# Side-chain changes in a minibinder for an AtuA-like protein

The target is a bacterial AtuA-like ferredoxin-fold domain-containing protein.

Target sequence: MEKIYLREIAHGRSGDKGNISNICVYARDERDYEFIKEFLTVEKVKQHFKDMVKGDITRYEVESLKGFNFVLKDALGGGATTSLRLDSLGKSMGSAMMRIEIDKEDYMNYRKGIKNEK

Starting binder: SPNMTPQEREIEALKLELWLAKGQKKMNGTVLTFKNLGKQDRKEFEDMVANAIVEIGELEAELAAAKAQ

Here is the predicted structure of the unmutated complex.
Amino acid sequence: MEKIYLREIAHGRSGDKGNISNICVYARDERDYEFIKEFLTVEKVKQHFKDMVKGDITRYEVESLKGFNFVLKDALGGGATTSLRLDSLGKSMGSAMMRIEIDKEDYMNYRKGIKNEK
Amino acid sequence: SPNMTPQEREIEALKLELWLAKGQKKMNGTVLTFKNLGKQDRKEFEDMVANAIVEIGELEAELAAAKAQ
């Protein structure tokens, strides 16, 4: 019922190249990496962006940096590109991803579950 | 913080942006080390690293200018 935003446990920054948005997501606390890995699936991201992303979404897991690299194809209005339009929309896609909602109880249960780990 | 001047807020915001841009360069660069990355995807990540380098330089200049105000 109660929600938190992804931005509360992660940092996110987007960039672009052509009609591709590249969104990098980092756990604020490295202990949350596994929670975000299980929660922030390609399917979750597809559902969040809906028709704004017309192409494939790929997630690269970068455990060494406790983060994830998402590539969203055809994300900025389809096949035609302008650098000004893509730059603006691409940077705002990272902010939009950070507003994905997390069930607060699920997150708190995760944190309780790792409480006894070193 | 509510006690920061506008200049201090700008400097802290730019430091965060710079930290994130440097992280983005590292994240994109790490993907380039993946053995199964296809040729087209490799080109895309190389370009994203190059773009991140440009953005870092721009943010460093903005930060320096903000500190000089």

Every structure here, and every gain, loss or tie, is computed rather than measured.

1. Is changing the binder's asparagine 28 to leucine good or bad for predicted binding? Neither, so the starting design stays. Asn28 hydrogen-bonds to target Asn22 and Asn69, which nonpolar leucine only grazes. The contacts don't explain why losing those bonds costs so little.

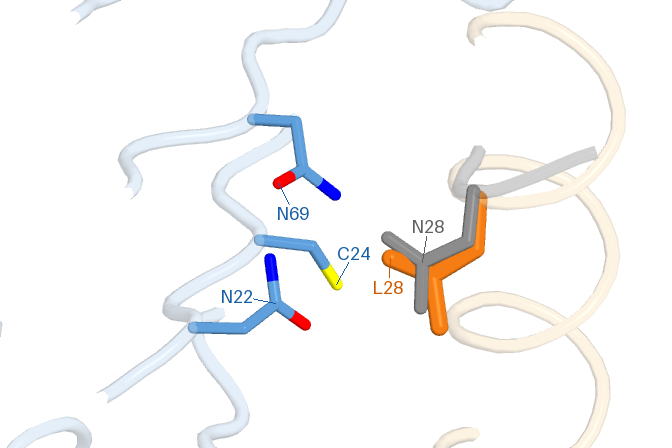
Asparagine 28 to leucine near target Asn22 and Asn69, with the old side chain gray, the new one orange and target residues blue. Each close-up shows one of several predicted models, with close polar atoms joined by dashes; the text counts only contacts that most of the models share.

2. Does aspartate 41 to leucine improve predicted recognition of the target? No, it worsens sharply. Asp41, on the binder's second helix, forms a salt bridge with target Lys73, and the candidate cannot be placed reliably. A bulky nonpolar group may suit this spot poorly.

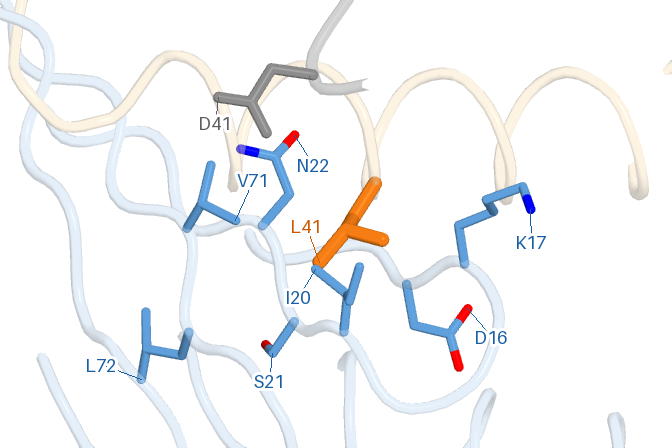
Aspartate 41 to leucine, overlaid on the earlier pose, with target Ile20 and Val71.

3. Is a candidate combining leucine 16 to methionine, leucine 20 to valine and phenylalanine 34 to serine likely to gain or lose affinity? It is predicted to lose a great deal. Originally, Leu16 grazes target His11, Leu20 rests against target His11, Arg13 and Tyr26, and Phe34 in the loop meets target Tyr60. No dependable complex emerges, and no single change can be blamed.

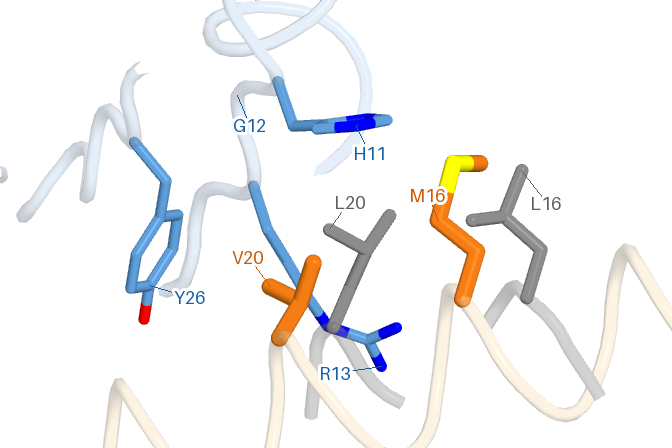
Leucine 20 to valine and leucine 16 to methionine, with target His11, Arg13 and Tyr26.

4. Is tryptophan 19 to tyrosine predicted to make a better binder? No, a far worse one, with no clear binding position. Trp19, on the first helix, lies against target His11, and tyrosine's smaller ring may cover it less well.

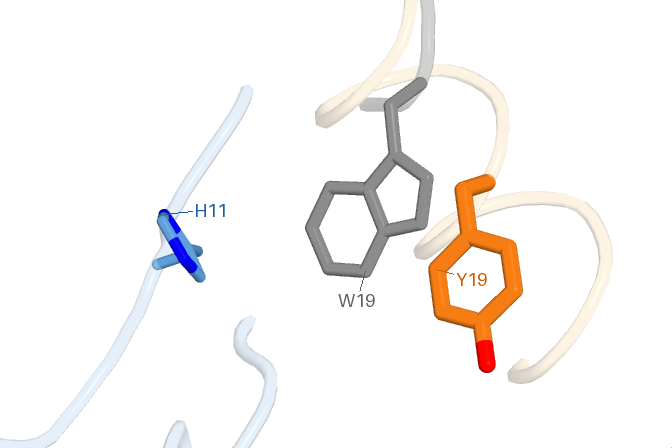
Tryptophan 19 to tyrosine, overlaid on the earlier pose beside target His11.

5. Is leucine 20 to lysine predicted to strengthen binding? No, it appears much weaker, and the candidate's placement is uncertain. Lysine puts a positive charge where leucine touches target Arg13, so repulsion is a plausible cause.

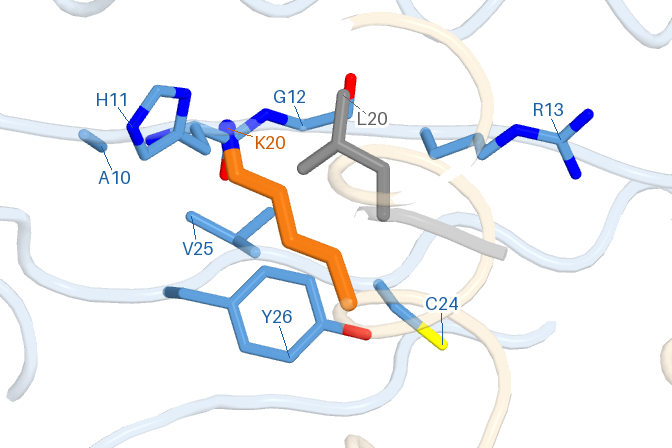
Leucine 20 to lysine on the earlier pose, with target His11, Arg13 and Tyr26.

6. Is glutamate 17 to aspartate good or bad for predicted binding? Good, and this becomes the best design so far. The shorter acid keeps the salt bridge to target Arg13. Binder Gln24 gains a hydrogen bond to target Asn22, and binder Glu44 a salt bridge to target Lys73, perhaps because the helices settle differently.

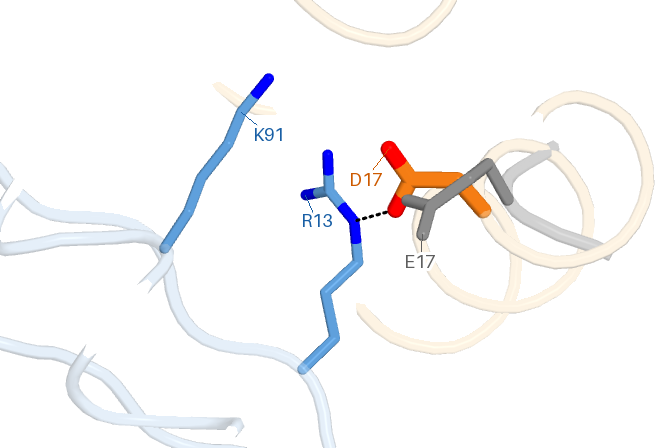
Glutamate 17 to aspartate, with target Arg13 and Lys91.

7. Do glutamine 24 to aspartate, methionine 27 to proline and glutamate 55 to aspartate improve modelled recognition? No, it deteriorates badly, leaving no trustworthy pose. Beforehand, Gln24 hydrogen-bonds to target Arg13 and Asn22, Met27 nestles among target Cys24, Tyr26, Val62 and Leu65, and Glu55 pairs with target Arg13. Proline could disrupt the first helix, though its effect is not isolated.

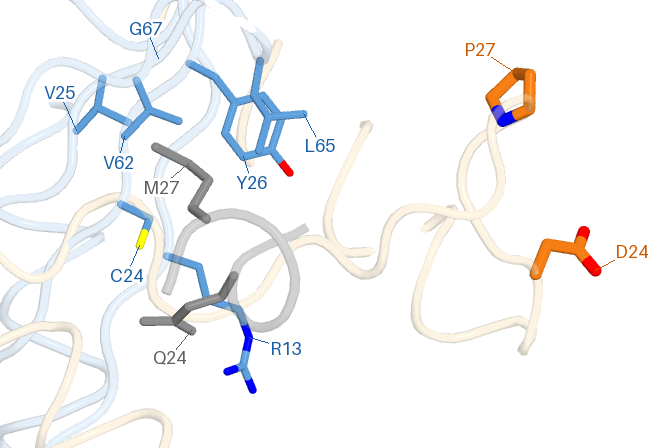
Methionine 27 to proline and glutamine 24 to aspartate on the earlier pose, with target Arg13, Cys24 and Tyr26.

8. Are leucine 20 to methionine, glutamate 44 to glutamine and glutamate 55 to aspartate likely to raise or lower affinity? Predicted affinity holds, and the changes are not kept. Met20 still touches target His11 and Arg13, and Asp55 keeps the salt bridge to that arginine. Gln44 trades the bridge to target Lys73 for a hydrogen bond to target Asn22.

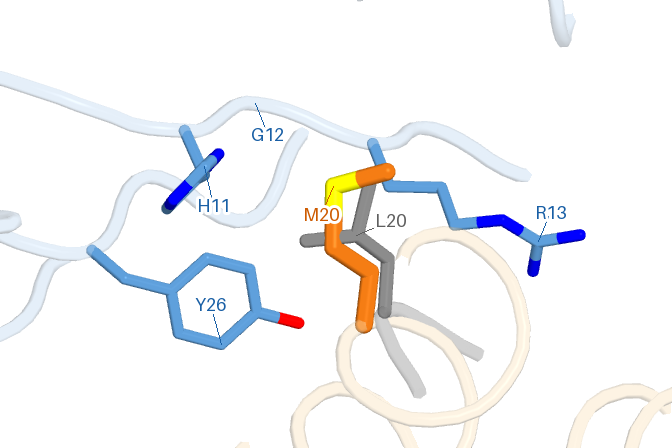
Leucine 20 to methionine, with target His11, Arg13 and Tyr26.

9. Is alanine 21 to leucine predicted to give the better binder? No, a worse one. Both side chains touch target Arg13 from the first helix, so the contacts offer no explanation, though leucine may crowd the arginine.

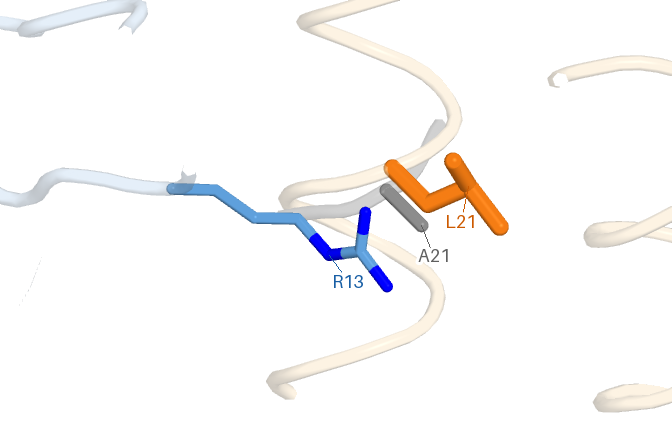
Alanine 21 to leucine beside target Arg13.

10. Are leucine 20 to phenylalanine, methionine 27 to tryptophan and phenylalanine 45 to tyrosine predicted to tighten binding? No, it appears far weaker, with no reliable complex. All three enlarge side chains already against the target, including Phe45 on target Tyr60, Asn69 and Val71. Together they may overfill the interface.

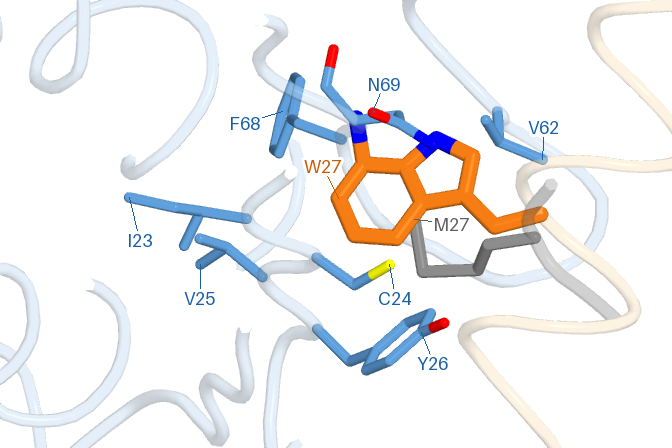
Methionine 27 to tryptophan, with target Cys24, Tyr26, Val62 and Asn69.

11. Is glutamate 44 to isoleucine good or bad for computed binding? Good, and it joins Asp17 in the best design so far. This second-helix position loses its salt bridge to target Lys73 but stays against target Ile20, which probably prefers a nonpolar neighbor. Binder Met48 also gains contact with target Gly15 and Asp16.

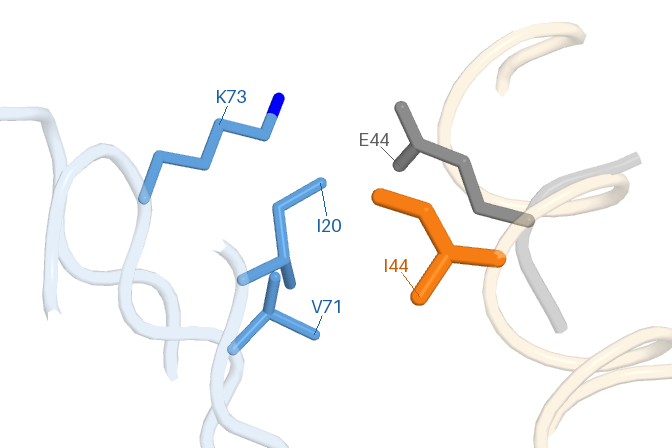
Glutamate 44 to isoleucine, with target Ile20, Val71 and Lys73.

12. Does leucine 20 to tyrosine improve predicted recognition? No, it becomes much worse. Tyrosine keeps target Arg13 but loses target His11, and binder Gln24 loses a hydrogen bond to that arginine. The large ring seems to unsettle its neighbors.

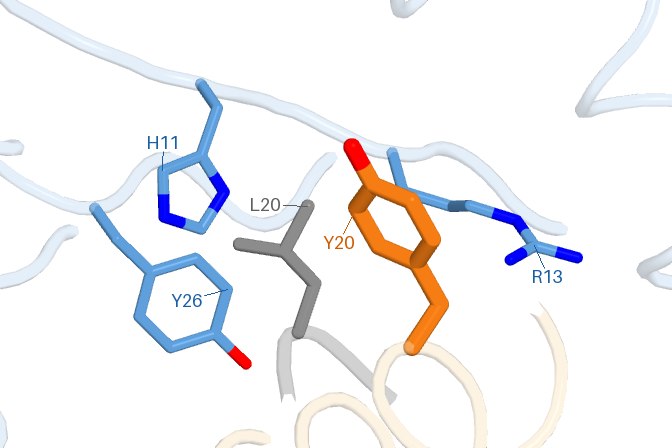
Leucine 20 to tyrosine, with target His11, Arg13 and Tyr26.

13. Is alanine 21 to glutamate likely to raise or lower affinity? A large drop is predicted, with no settled pose. An acid beside target Arg13 looks attractive, but binder Asp17 and Glu55 already serve that charge. As with leucine here, there may be too little room.

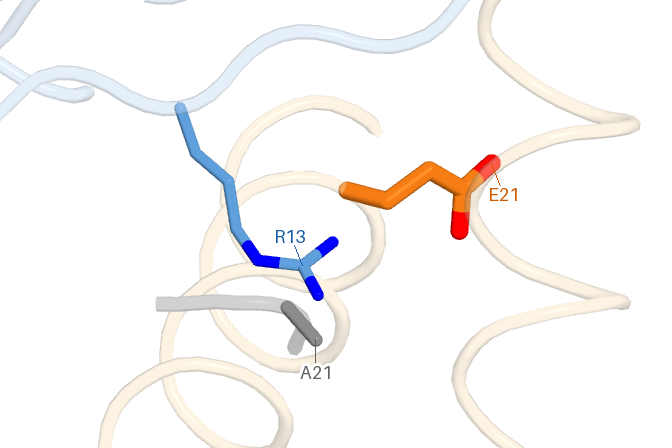
Alanine 21 to glutamate, overlaid on the earlier pose beside target Arg13.

14. Is methionine 27 to isoleucine predicted to make a better binder? No, a worse one. Isoleucine keeps target Cys24, Leu65 and Asn69 and picks up Tyr26, but loses target Val62, Gly67 and Phe68. The shorter, branched chain probably cannot match methionine's reach.

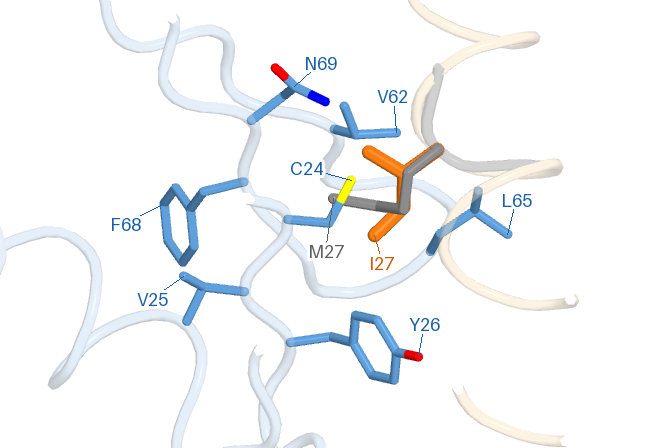
Methionine 27 to isoleucine, with target Cys24, Val62, Leu65 and Phe68.

15. With Asp17 and Ile44 in place, is tryptophan 19 to tyrosine predicted to strengthen binding? No, it again appears far weaker, and placement is unreliable. Trp19 now touches both target His11 and Tyr26, and the repeated result suggests that its broad ring matters.

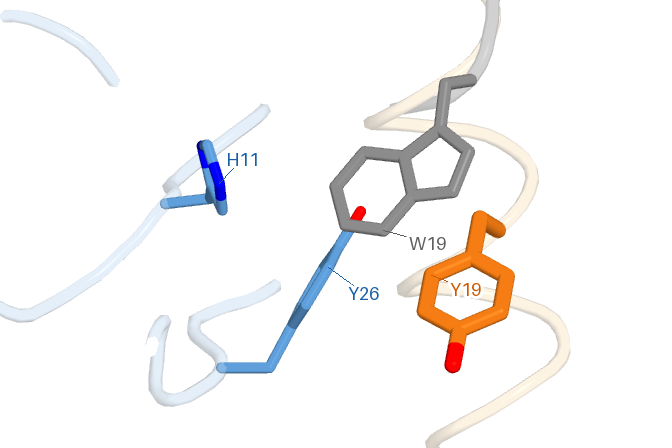
Tryptophan 19 to tyrosine on the earlier pose, with target His11 and Tyr26.

16. Is leucine 20 to valine, on its own, good or bad for predicted binding? Very bad. Valine keeps target Arg13 but loses target His11, while binder Trp19 parts from target Tyr26. Nonpolar character alone seems insufficient without leucine's length.

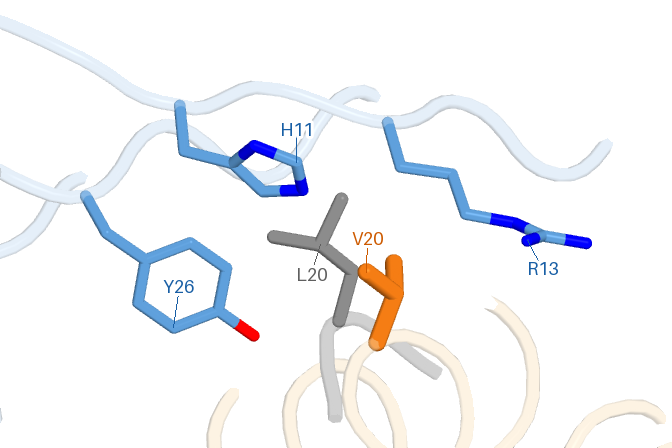
Leucine 20 to valine, with target His11, Arg13 and Tyr26.

17. Does threonine 30 to isoleucine improve modelled recognition? No, it is about the same, so threonine stays. Near the end of the first helix, isoleucine keeps target Val62 and adds target Leu65. Binder Met27 loses a backbone hydrogen bond to target Asn69, possibly offsetting the gain.

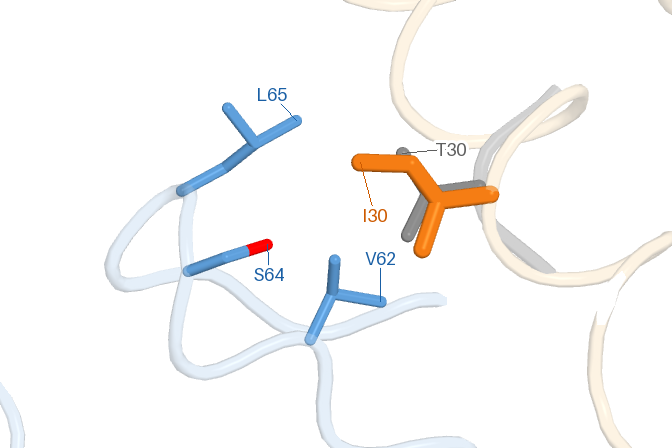
Threonine 30 to isoleucine, with target Val62 and Leu65.

18. Is glycine 23 to leucine likely to raise or lower affinity? Neither is predicted, and glycine stays. Leucine rests on target Tyr26, which glycine only brushes, but binder Trp19 loses that same ring. One contact may simply replace another.

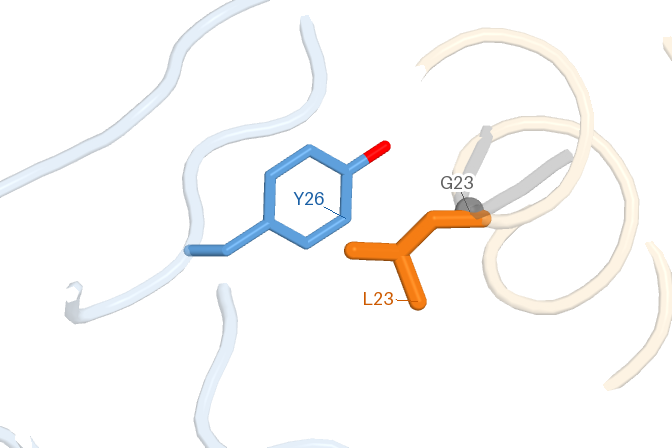
Glycine 23 to leucine beside target Tyr26.

19. Are aspartate 41 to alanine, phenylalanine 45 to histidine and glutamate 55 to aspartate predicted to make a better binder? Yes, and all three are kept. Ala41 gives up the salt bridge to target Lys73 and a hydrogen bond to target Tyr60. His45 stays against that tyrosine and hydrogen-bonds to target Asn69, which phenylalanine's ring cannot do. Asp55 holds target Arg13 but releases target Lys91. The credit belongs to the combination.

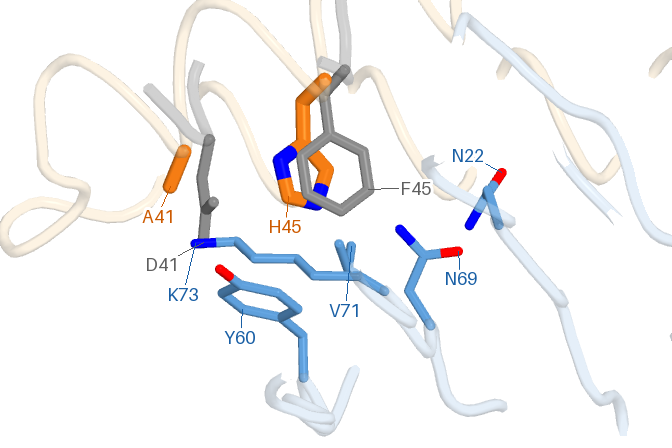
Phenylalanine 45 to histidine and aspartate 41 to alanine, with target Tyr60, Asn69 and Lys73.

Candidate 19 is the best overall, predicted to be far better than the start and with a confidently modelled interface. It carries Asp17, Ala41, Ile44, His45 and Asp55.

Final binder: SPNMTPQEREIEALKLDLWLAKGQKKMNGTVLTFKNLGKQARKIHEDMVANAIVDIGELEAELAAAKAQ

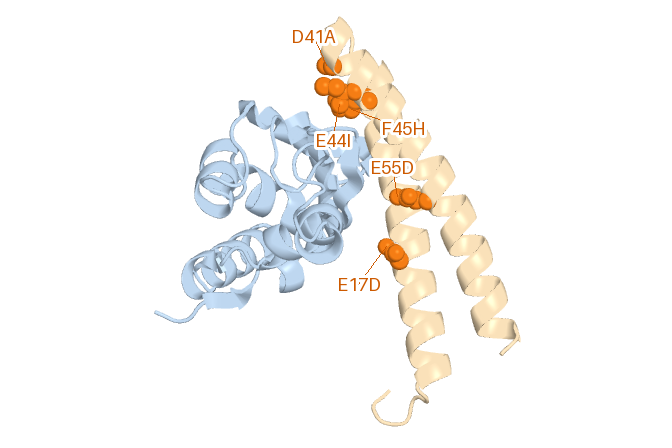
The final complex, with the target pale blue, the binder pale orange and side chains that differ from the start as orange spheres.

Around target Arg13 and His11, the predictions favor a binder with acids at 17 and 55, with aspartate preferred at 17, plus tryptophan at 19 and a small alanine at 21. Binder position 20 suits leucine, with methionine tolerated in one combination. Binder Met27 supplies a long, flexible chain for the patch around target Cys24, Val62 and Leu65.

On the second helix, the predictions favor nonpolar Ile44 against target Ile20 and, as part of a set with Ala41 and Asp55, His45 against target Tyr60 and Asn69. Salt bridges to target Lys73 appear dispensable, and the nonpolar replacements at binder positions 23, 28 and 30 bring no predicted gain. The single changes they argue against are tyrosine at 19; valine, lysine or tyrosine at 20; leucine or glutamate at 21; isoleucine at 27; and leucine at 41.